The target is a response regulator from Actinomycetes, possibly a single domain of the protein. Its binding site is a mostly helical surface, with a short stretch of loop, where hydrophobic and acidic side chains lie together.

Target sequence: MTGPTFRPEVPPNPPVPVPVPAAVPAPARVLVVDDEQDVRELLTETFRLAGFAVTAVGTGVAALNTAYAETPDLVVLDVRLPDFDGADVARILRDAGREVPVVLLPKPFSLENVVTRVREILAA

The starting design is a 92-residue minibinder: MSAFAEAMLELILRLLKQAKTEKSQELYVQQLMQILGDNFGVEVDFDDPDSPFDKKSLDKFFNIVVGKIEKGGVTVDEVKEIILEVAEEKAQ

Predicted starting complex, target first:
Amino acid sequence: MTGPTFRPEVPPNPPVPVPVPAAVPAPARVLVVDDEQDVRELLTETFRLAGFAVTAVGTGVAALNTAYAETPDLVVLDVRLPDFDGADVARILRDAGREVPVVLLPKPFSLENVVTRVREILAA
Amino acid sequence: MSAFAEAMLELILRLLKQAKTEKSQELYVQQLMQILGDNFGVEVDFDDPDSPFDKKSLDKFFNIVVGKIEKGGVTVDEVKEIILEVAEEKAQ
Repeated sequence: MTGPTFRPEVPPNPPVPVPVPAAVPAPARVLVVDDEQDVRELLTETFRLAGFAVTAVGTGVAALNTAYAETPDLVVLDVRLPDFDGADVARILRDAGREVPVVLLPKPFSLENVVTRVREILAA
Repeated sequence: MSAFAEAMLELILRLLKQAKTEKSQELYVQQLMQILGDNFGVEVDFDDPDSPFDKKSLDKFFNIVVGKIEKGGVTVDEVKEIILEVAEEKAQ
């Protein structure tokens, strides 16, 4: 019985089963789009309190540029923006092949409902 | 009431103390009332005059909370007491 010429590929690690990595996940990224500074601040602080990474912008153009550059996991949009209807932003992103979920912000809004909605979408 | 709801109340009270416009104050007070109404099991519908938390209740809540902030501030526990008082008066 000749021992095989065994040259194991360089596996970094032992023969135990390879688990799905338990890396600490980066927080989900939420892009907030609203033309009112106070609403941006409220939503930004609320979503950060909920454990999200947040970028907030005031226009539809800035939202599109940010979504292309940063690839957010979800976008929260005001229905009315100074340059676009908020639904236009959602449509443009979808037509460009971006599969980012978009939540249109109802006004008046409940913070708890908005956070819950975002969590539900991102958990799906 | 959940720990997250309590943390949101504290955040909004901090923002309200820093608010420089009545528009900002009205936004933050509206959110306070909705969070508290939801957590005390009281329906919040500003467009329904039969709701315990309608526009009149919001205006009363606004005047009380903003008045206390102008006099030196308000705590989360004080805000919880105010919402219960407003809800009891509406239900009568």

All structures and outcomes here are computed predictions, and none was measured in an experiment. Each variant edits the binder and is compared with the incumbent, the best design so far.

Variant 1 changes phenylalanine 4 to serine and methionine 8 to glutamine, and predicted binding is much weaker. On the binder's first helix, Phe4 rests against target Leu49, Ala50 and Val115, and Met8 against target Thr46 and Glu112. The variant cannot be placed reliably, but polar replacements probably cover this largely hydrophobic patch poorly.

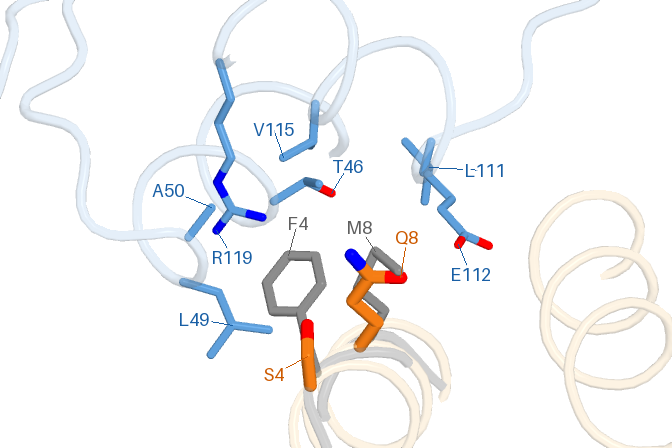
Phenylalanine 4 to serine and methionine 8 to glutamine near target Thr46, Leu49 and Val115, with old side chains gray, new ones orange and target residues blue. Each close-up shows one of several predicted models, with close polar atoms joined by dashes; the text goes by what most predictions agree on, which may be fewer bonds.

Variant 2, glutamine 31 to isoleucine with glutamine 34 to isoleucine, gives a large predicted loss. From the second helix, Gln31 contacts target Leu42, Phe109 and Leu111 and hydrogen-bonds to the Phe109 backbone, while Gln34 meets target Ser110. An isoleucine side chain cannot make that bond, though the new contacts are uncertain.

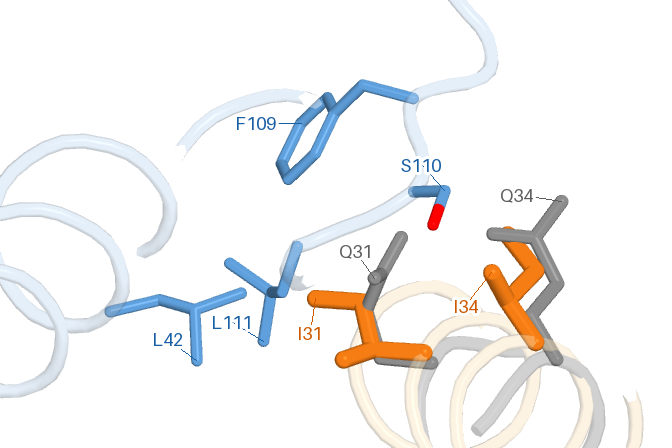
Glutamines 31 and 34 to isoleucine, overlaid on the incumbent's pose beside target Phe109 and Ser110.

In variant 3, serine 24 to alanine and leucine 27 to tyrosine are predicted to diminish binding. On the second helix, Ser24 hydrogen-bonds to target Asp38, and Leu27 lies against target Asp38, Val39 and Leu42. No dependable arrangement emerges; removing one hydroxyl or burying another could be responsible.

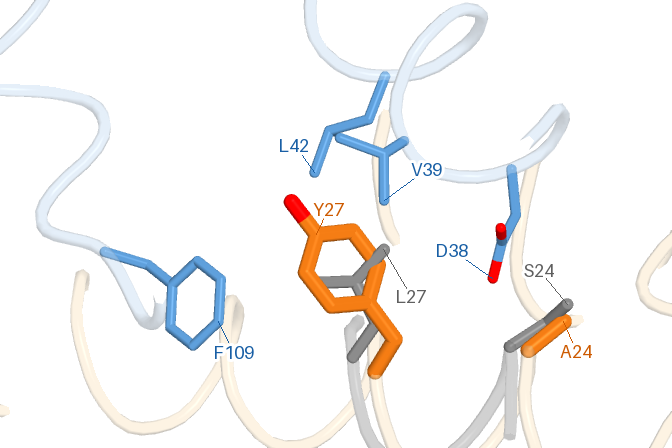
Serine 24 to alanine and leucine 27 to tyrosine, with target Asp38, Val39 and Leu42.

Variant 4 carries alanine 7 to isoleucine and lysine 23 to arginine, and is expected to be a far weaker binder. Binder Ala7 sits against target Leu49, and Lys23 forms a salt bridge with target Glu36. Arginine keeps the charge, so crowding at position 7 is plausible, but the complex is too uncertain to tell.

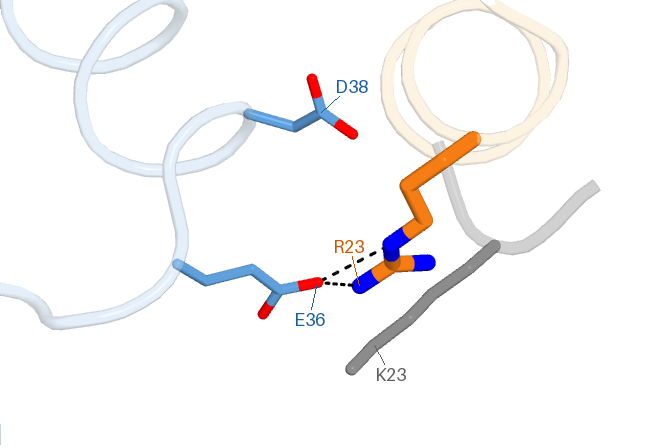
Lysine 23 to arginine, with target Glu36 and Asp38.

Variant 5 pairs alanine 7 to isoleucine with glutamine 34 to tyrosine, and the modelled interaction gets weaker. Both edits add bulk, where the original residues meet target Leu49 and Ser110 respectively. With the new geometry unresolved, neither can be singled out.

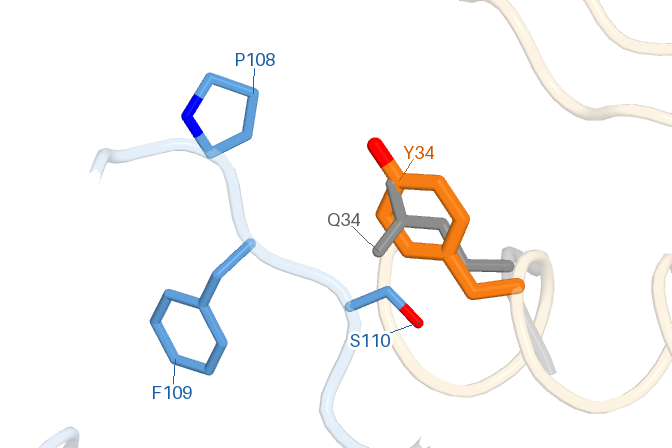
Glutamine 34 to tyrosine, beside target Pro108, Phe109 and Ser110.

For variant 6, phenylalanine 4 to tryptophan and leucine 11 to glutamine bring a large predicted loss. Tryptophan may be too big for the patch around target Leu49, and glutamine gives up the nonpolar surface that Leu11 lays against target Glu45. There is no trustworthy placement to check either idea.

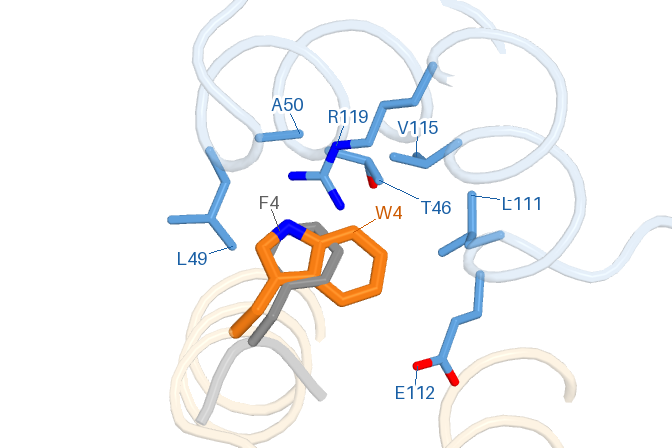
Phenylalanine 4 to tryptophan, near target Leu49, Ala50 and Val115.

With alanine 7 to leucine and threonine 21 to tryptophan in variant 7, predicted binding is far weaker. Binder Thr21, in a loop, only grazes target Asp38. The new contacts are unclear, but another loss with a larger residue 7 suggests limited room beside target Leu49.

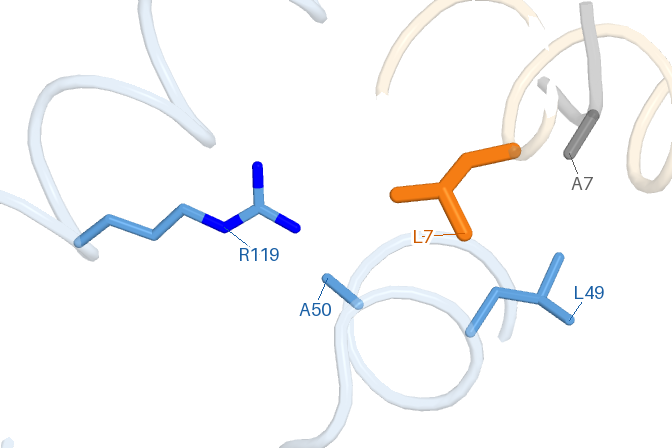
Alanine 7 to leucine, with target Leu49, Ala50 and Arg119.

In variant 8, methionine 8 to leucine and glutamine 34 to isoleucine are predicted to boost binding greatly. Leu8 keeps the contact with target Thr46 and trades Glu112 for Leu49 and Leu111, plausibly a better hydrophobic match. Ile34 still meets target Ser110. Binder Phe4 gains target Glu112, while the Lys23 salt bridge disappears. Neither edit is isolated, and both carry forward in the new incumbent.

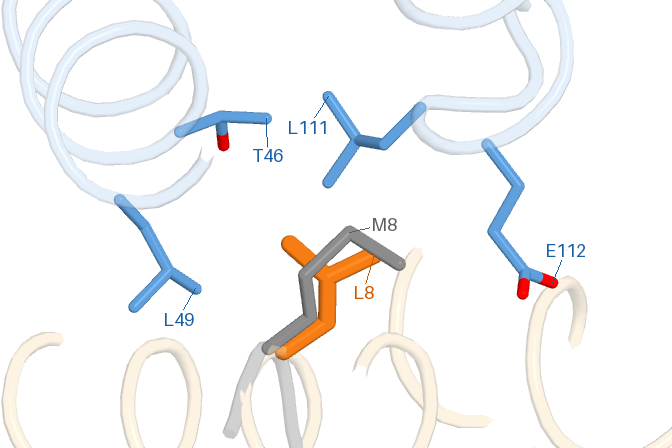
Methionine 8 to leucine, among target Thr46, Leu49, Leu111 and Glu112.

Variant 9 changes glutamine 18 to alanine and aspartate 38 to leucine, for a predicted loss. Ala18 drops a faint contact with target Glu41. Binder Asp38 hydrogen-bonds to target Ser110 in the incumbent, despite the like charge of nearby Glu112, whereas Leu38 only skims that region. The bond may be worth more than relief from the repulsion.

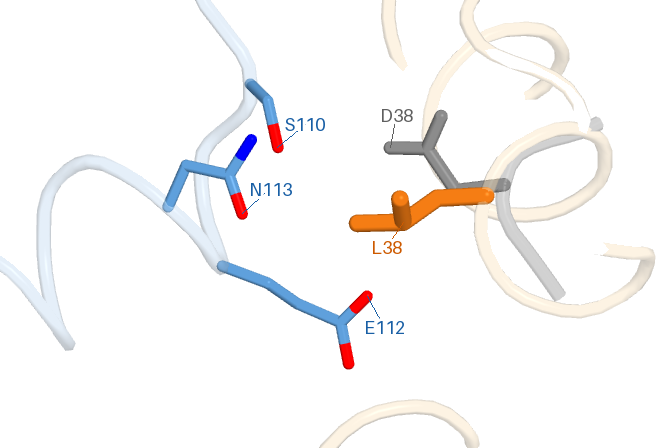
Aspartate 38 to leucine, near target Ser110, Glu112 and Asn113.

Isoleucine 12 to tyrosine and asparagine 39 to tyrosine make variant 10, which is expected to be a weaker binder. Ile12 lightly brushes target Leu42 and Leu111, while Tyr12 presses against Leu42 and hydrogen-bonds to target Thr46. However, binder Leu8 shifts off target Thr46 and Leu111, suggesting that the ring disturbs the first helix's fit. Neither version of binder residue 39 holds a steady contact here.

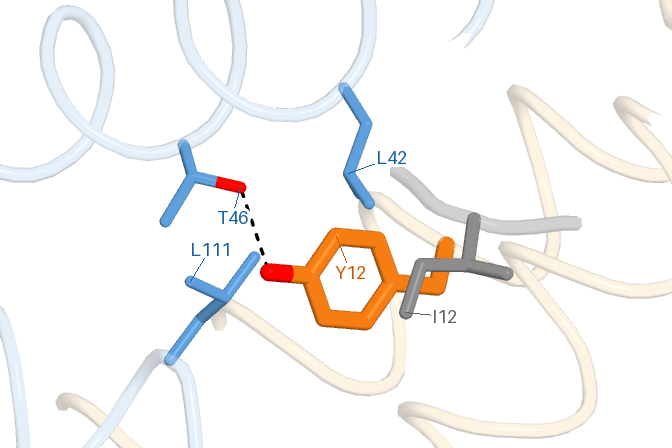
Isoleucine 12 to tyrosine, with target Leu42, Thr46 and Leu111.

Variant 11 takes glutamine 31 to phenylalanine and aspartate 38 to arginine, and the modelled interaction gets much weaker. The replaced residues hydrogen-bond to the target's Phe109 backbone and Ser110, respectively. Arginine should in principle suit target Glu112, but no reliable complex shows such a pairing.

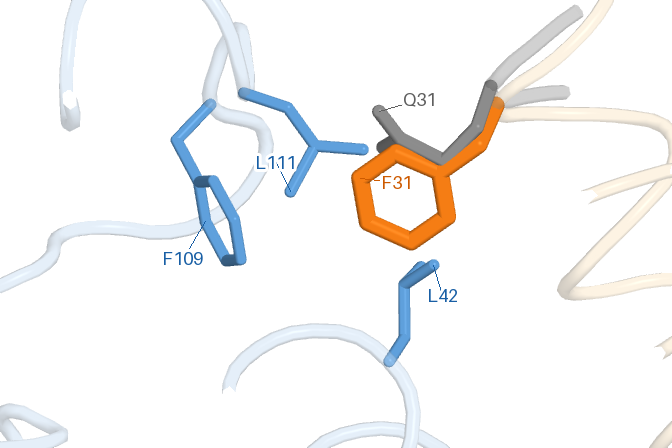
Glutamine 31 to phenylalanine, with target Leu42, Phe109 and Leu111.

Variant 12, arginine 14 to methionine with glutamine 31 to valine, shows a large predicted loss. Binder Arg14 has only marginal contact with target Glu45, so suspicion falls on valine, which is shorter than Gln31 and lacks its amide. Where the new side chains sit is uncertain.

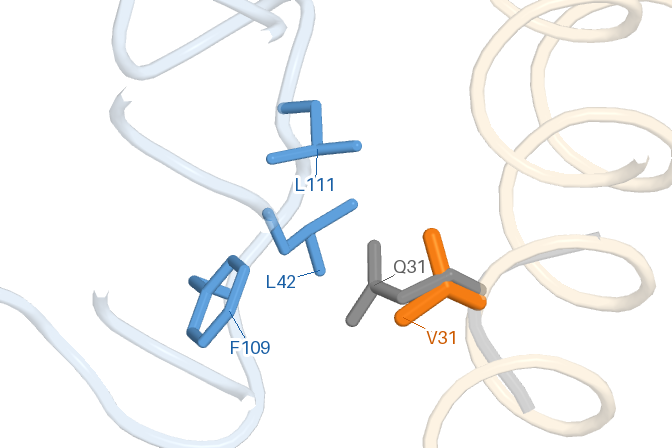
Glutamine 31 to valine, overlaid on the incumbent's pose near target Leu42, Phe109 and Leu111.

Variant 13 changes leucine 27 to phenylalanine and isoleucine 83 to phenylalanine, and predicted binding is stronger. Phe27 retains target Asp38, Val39 and Leu42 and also reaches Phe109. Binder Tyr28 gains a hydrogen bond to target Asp38, although Gln31 loses its backbone bond and target Leu111, and Phe4 leaves target Glu112. Position 83, on the fourth helix, has no steady target contact either way, so fuller packing at 27 is the likelier, though unproven, cause. Both edits pass into the new incumbent.

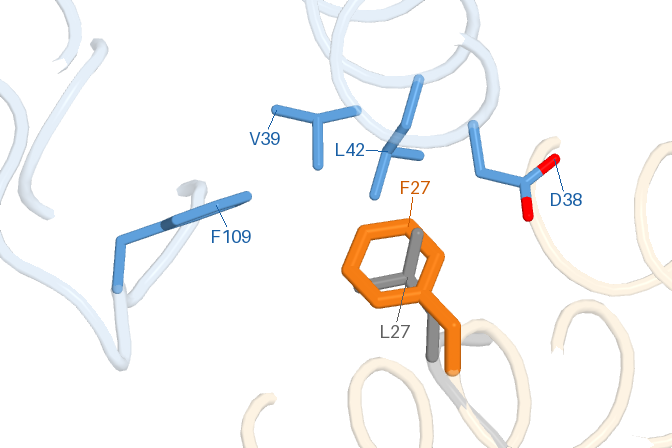
Leucine 27 to phenylalanine, among target Asp38, Val39, Leu42 and Phe109.

In variant 14, glutamine 31 to alanine and phenylalanine 62 to tyrosine are predicted to diminish binding. Gln31 spans target Leu42 and Phe109, whereas Ala31 scarcely reaches Leu42. Binder position 62, on the third helix, stays out of the interface. The lost reach may outweigh new contacts from binder Ile12 to target Leu111 and from Ile34 to target Phe109.

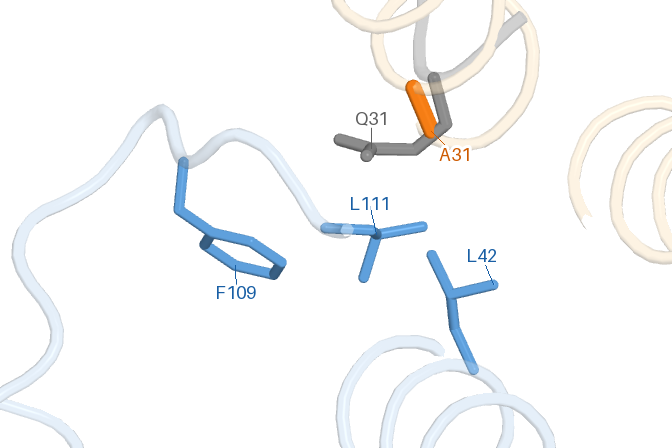
Glutamine 31 to alanine, with target Leu42, Phe109 and Leu111.

Variant 15 combines tyrosine 28 to histidine with asparagine 39 to isoleucine, and is expected to be a much weaker binder. In the incumbent, Tyr28 hydrogen-bonds to target Asp38, and Asn39 to target Glu112. Losing partners for these carboxylates could explain the result, although the variant's position is unresolved.

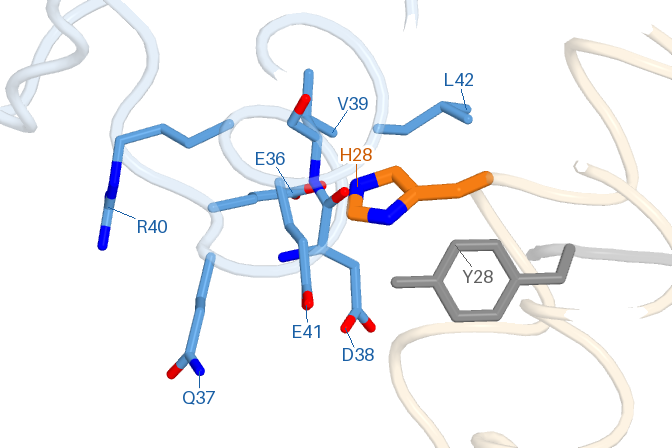
Tyrosine 28 to histidine, overlaid on the incumbent's pose along target Glu36 through Leu42.

With serine 24 to glutamate and phenylalanine 27 to methionine in variant 16, the modelled interaction gets far weaker. Glu24 replaces a hydrogen bond to target Asp38 with a presumably repulsive contact, and Met27 misses target Val39 and Phe109. Binder Tyr28 also lets go of target Asp38, though Gln31 regains its backbone bond.

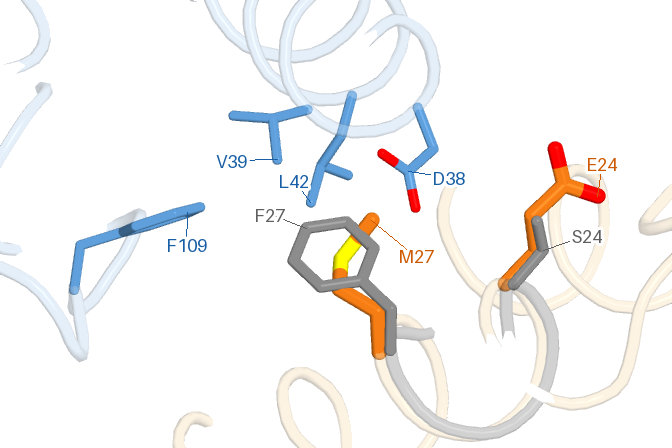
Serine 24 to glutamate and phenylalanine 27 to methionine, near target Asp38, Val39, Leu42 and Phe109.

Variant 17, alanine 7 to glycine with phenylalanine 27 to tyrosine, gives a predicted loss. Gly7 hardly reaches target Leu49 and may loosen the helix. Tyr27 keeps target Asp38, Val39 and Leu42 but loses Phe109, perhaps because its hydroxyl suits that nonpolar spot poorly.

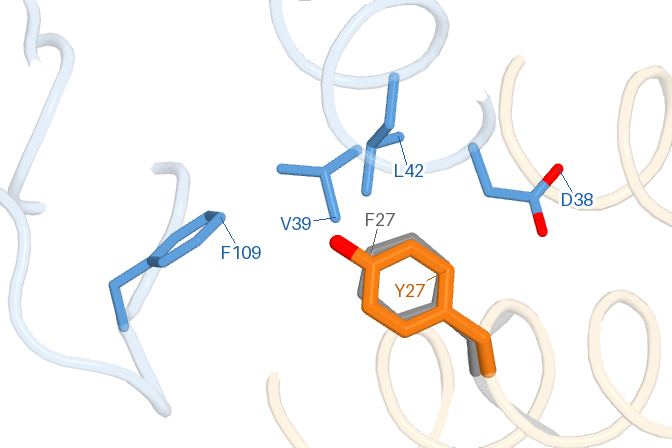
Phenylalanine 27 to tyrosine, with target Asp38, Val39, Leu42 and Phe109.

The best design overall is variant 13, which differs from the start by Leu8, Phe27, Ile34 and Phe83 and is predicted to bind far more strongly.

Its sequence is: MSAFAEALLELILRLLKQAKTEKSQEFYVQQLMIILGDNFGVEVDFDDPDSPFDKKSLDKFFNIVVGKIEKGGVTVDEVKEIFLEVAEEKAQ

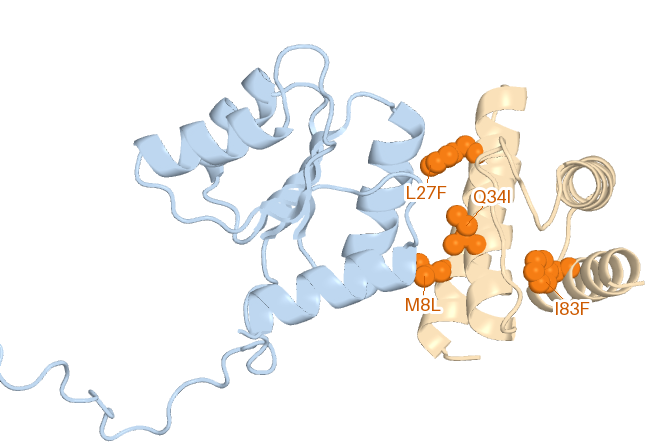
The final complex, with the target pale blue, the binder pale orange and side chains that differ from the start as orange spheres.

The predictions favor a binder that presents two helices to this target. The first needs a closely fitted hydrophobic face: Phe4, a small Ala7 and Leu8 around target Leu49, with Leu11 against target Glu45 and Leu15 against target Glu41 and Leu42. On the second, they favor Phe27 bridging target Val39, Leu42 and Phe109, the long, neutral Gln31 beside it, and Ile34 against target Ser110. Hydrogen bonds flank this core, from binder Ser24 and Tyr28 to target Asp38, and from binder Asp38 and Asn39 to target Ser110 and Glu112, respectively.

Because the edits come in pairs, advice on any single position is an inference. With that limit, the predictions disfavor polar residues at binder positions 4, 8 and 11, extra bulk at 4, 7 and 12, glycine at 7, a negative charge at 24, tyrosine or methionine at 27, and nonpolar replacements for Gln31 or the flanking hydrogen-bonding residues.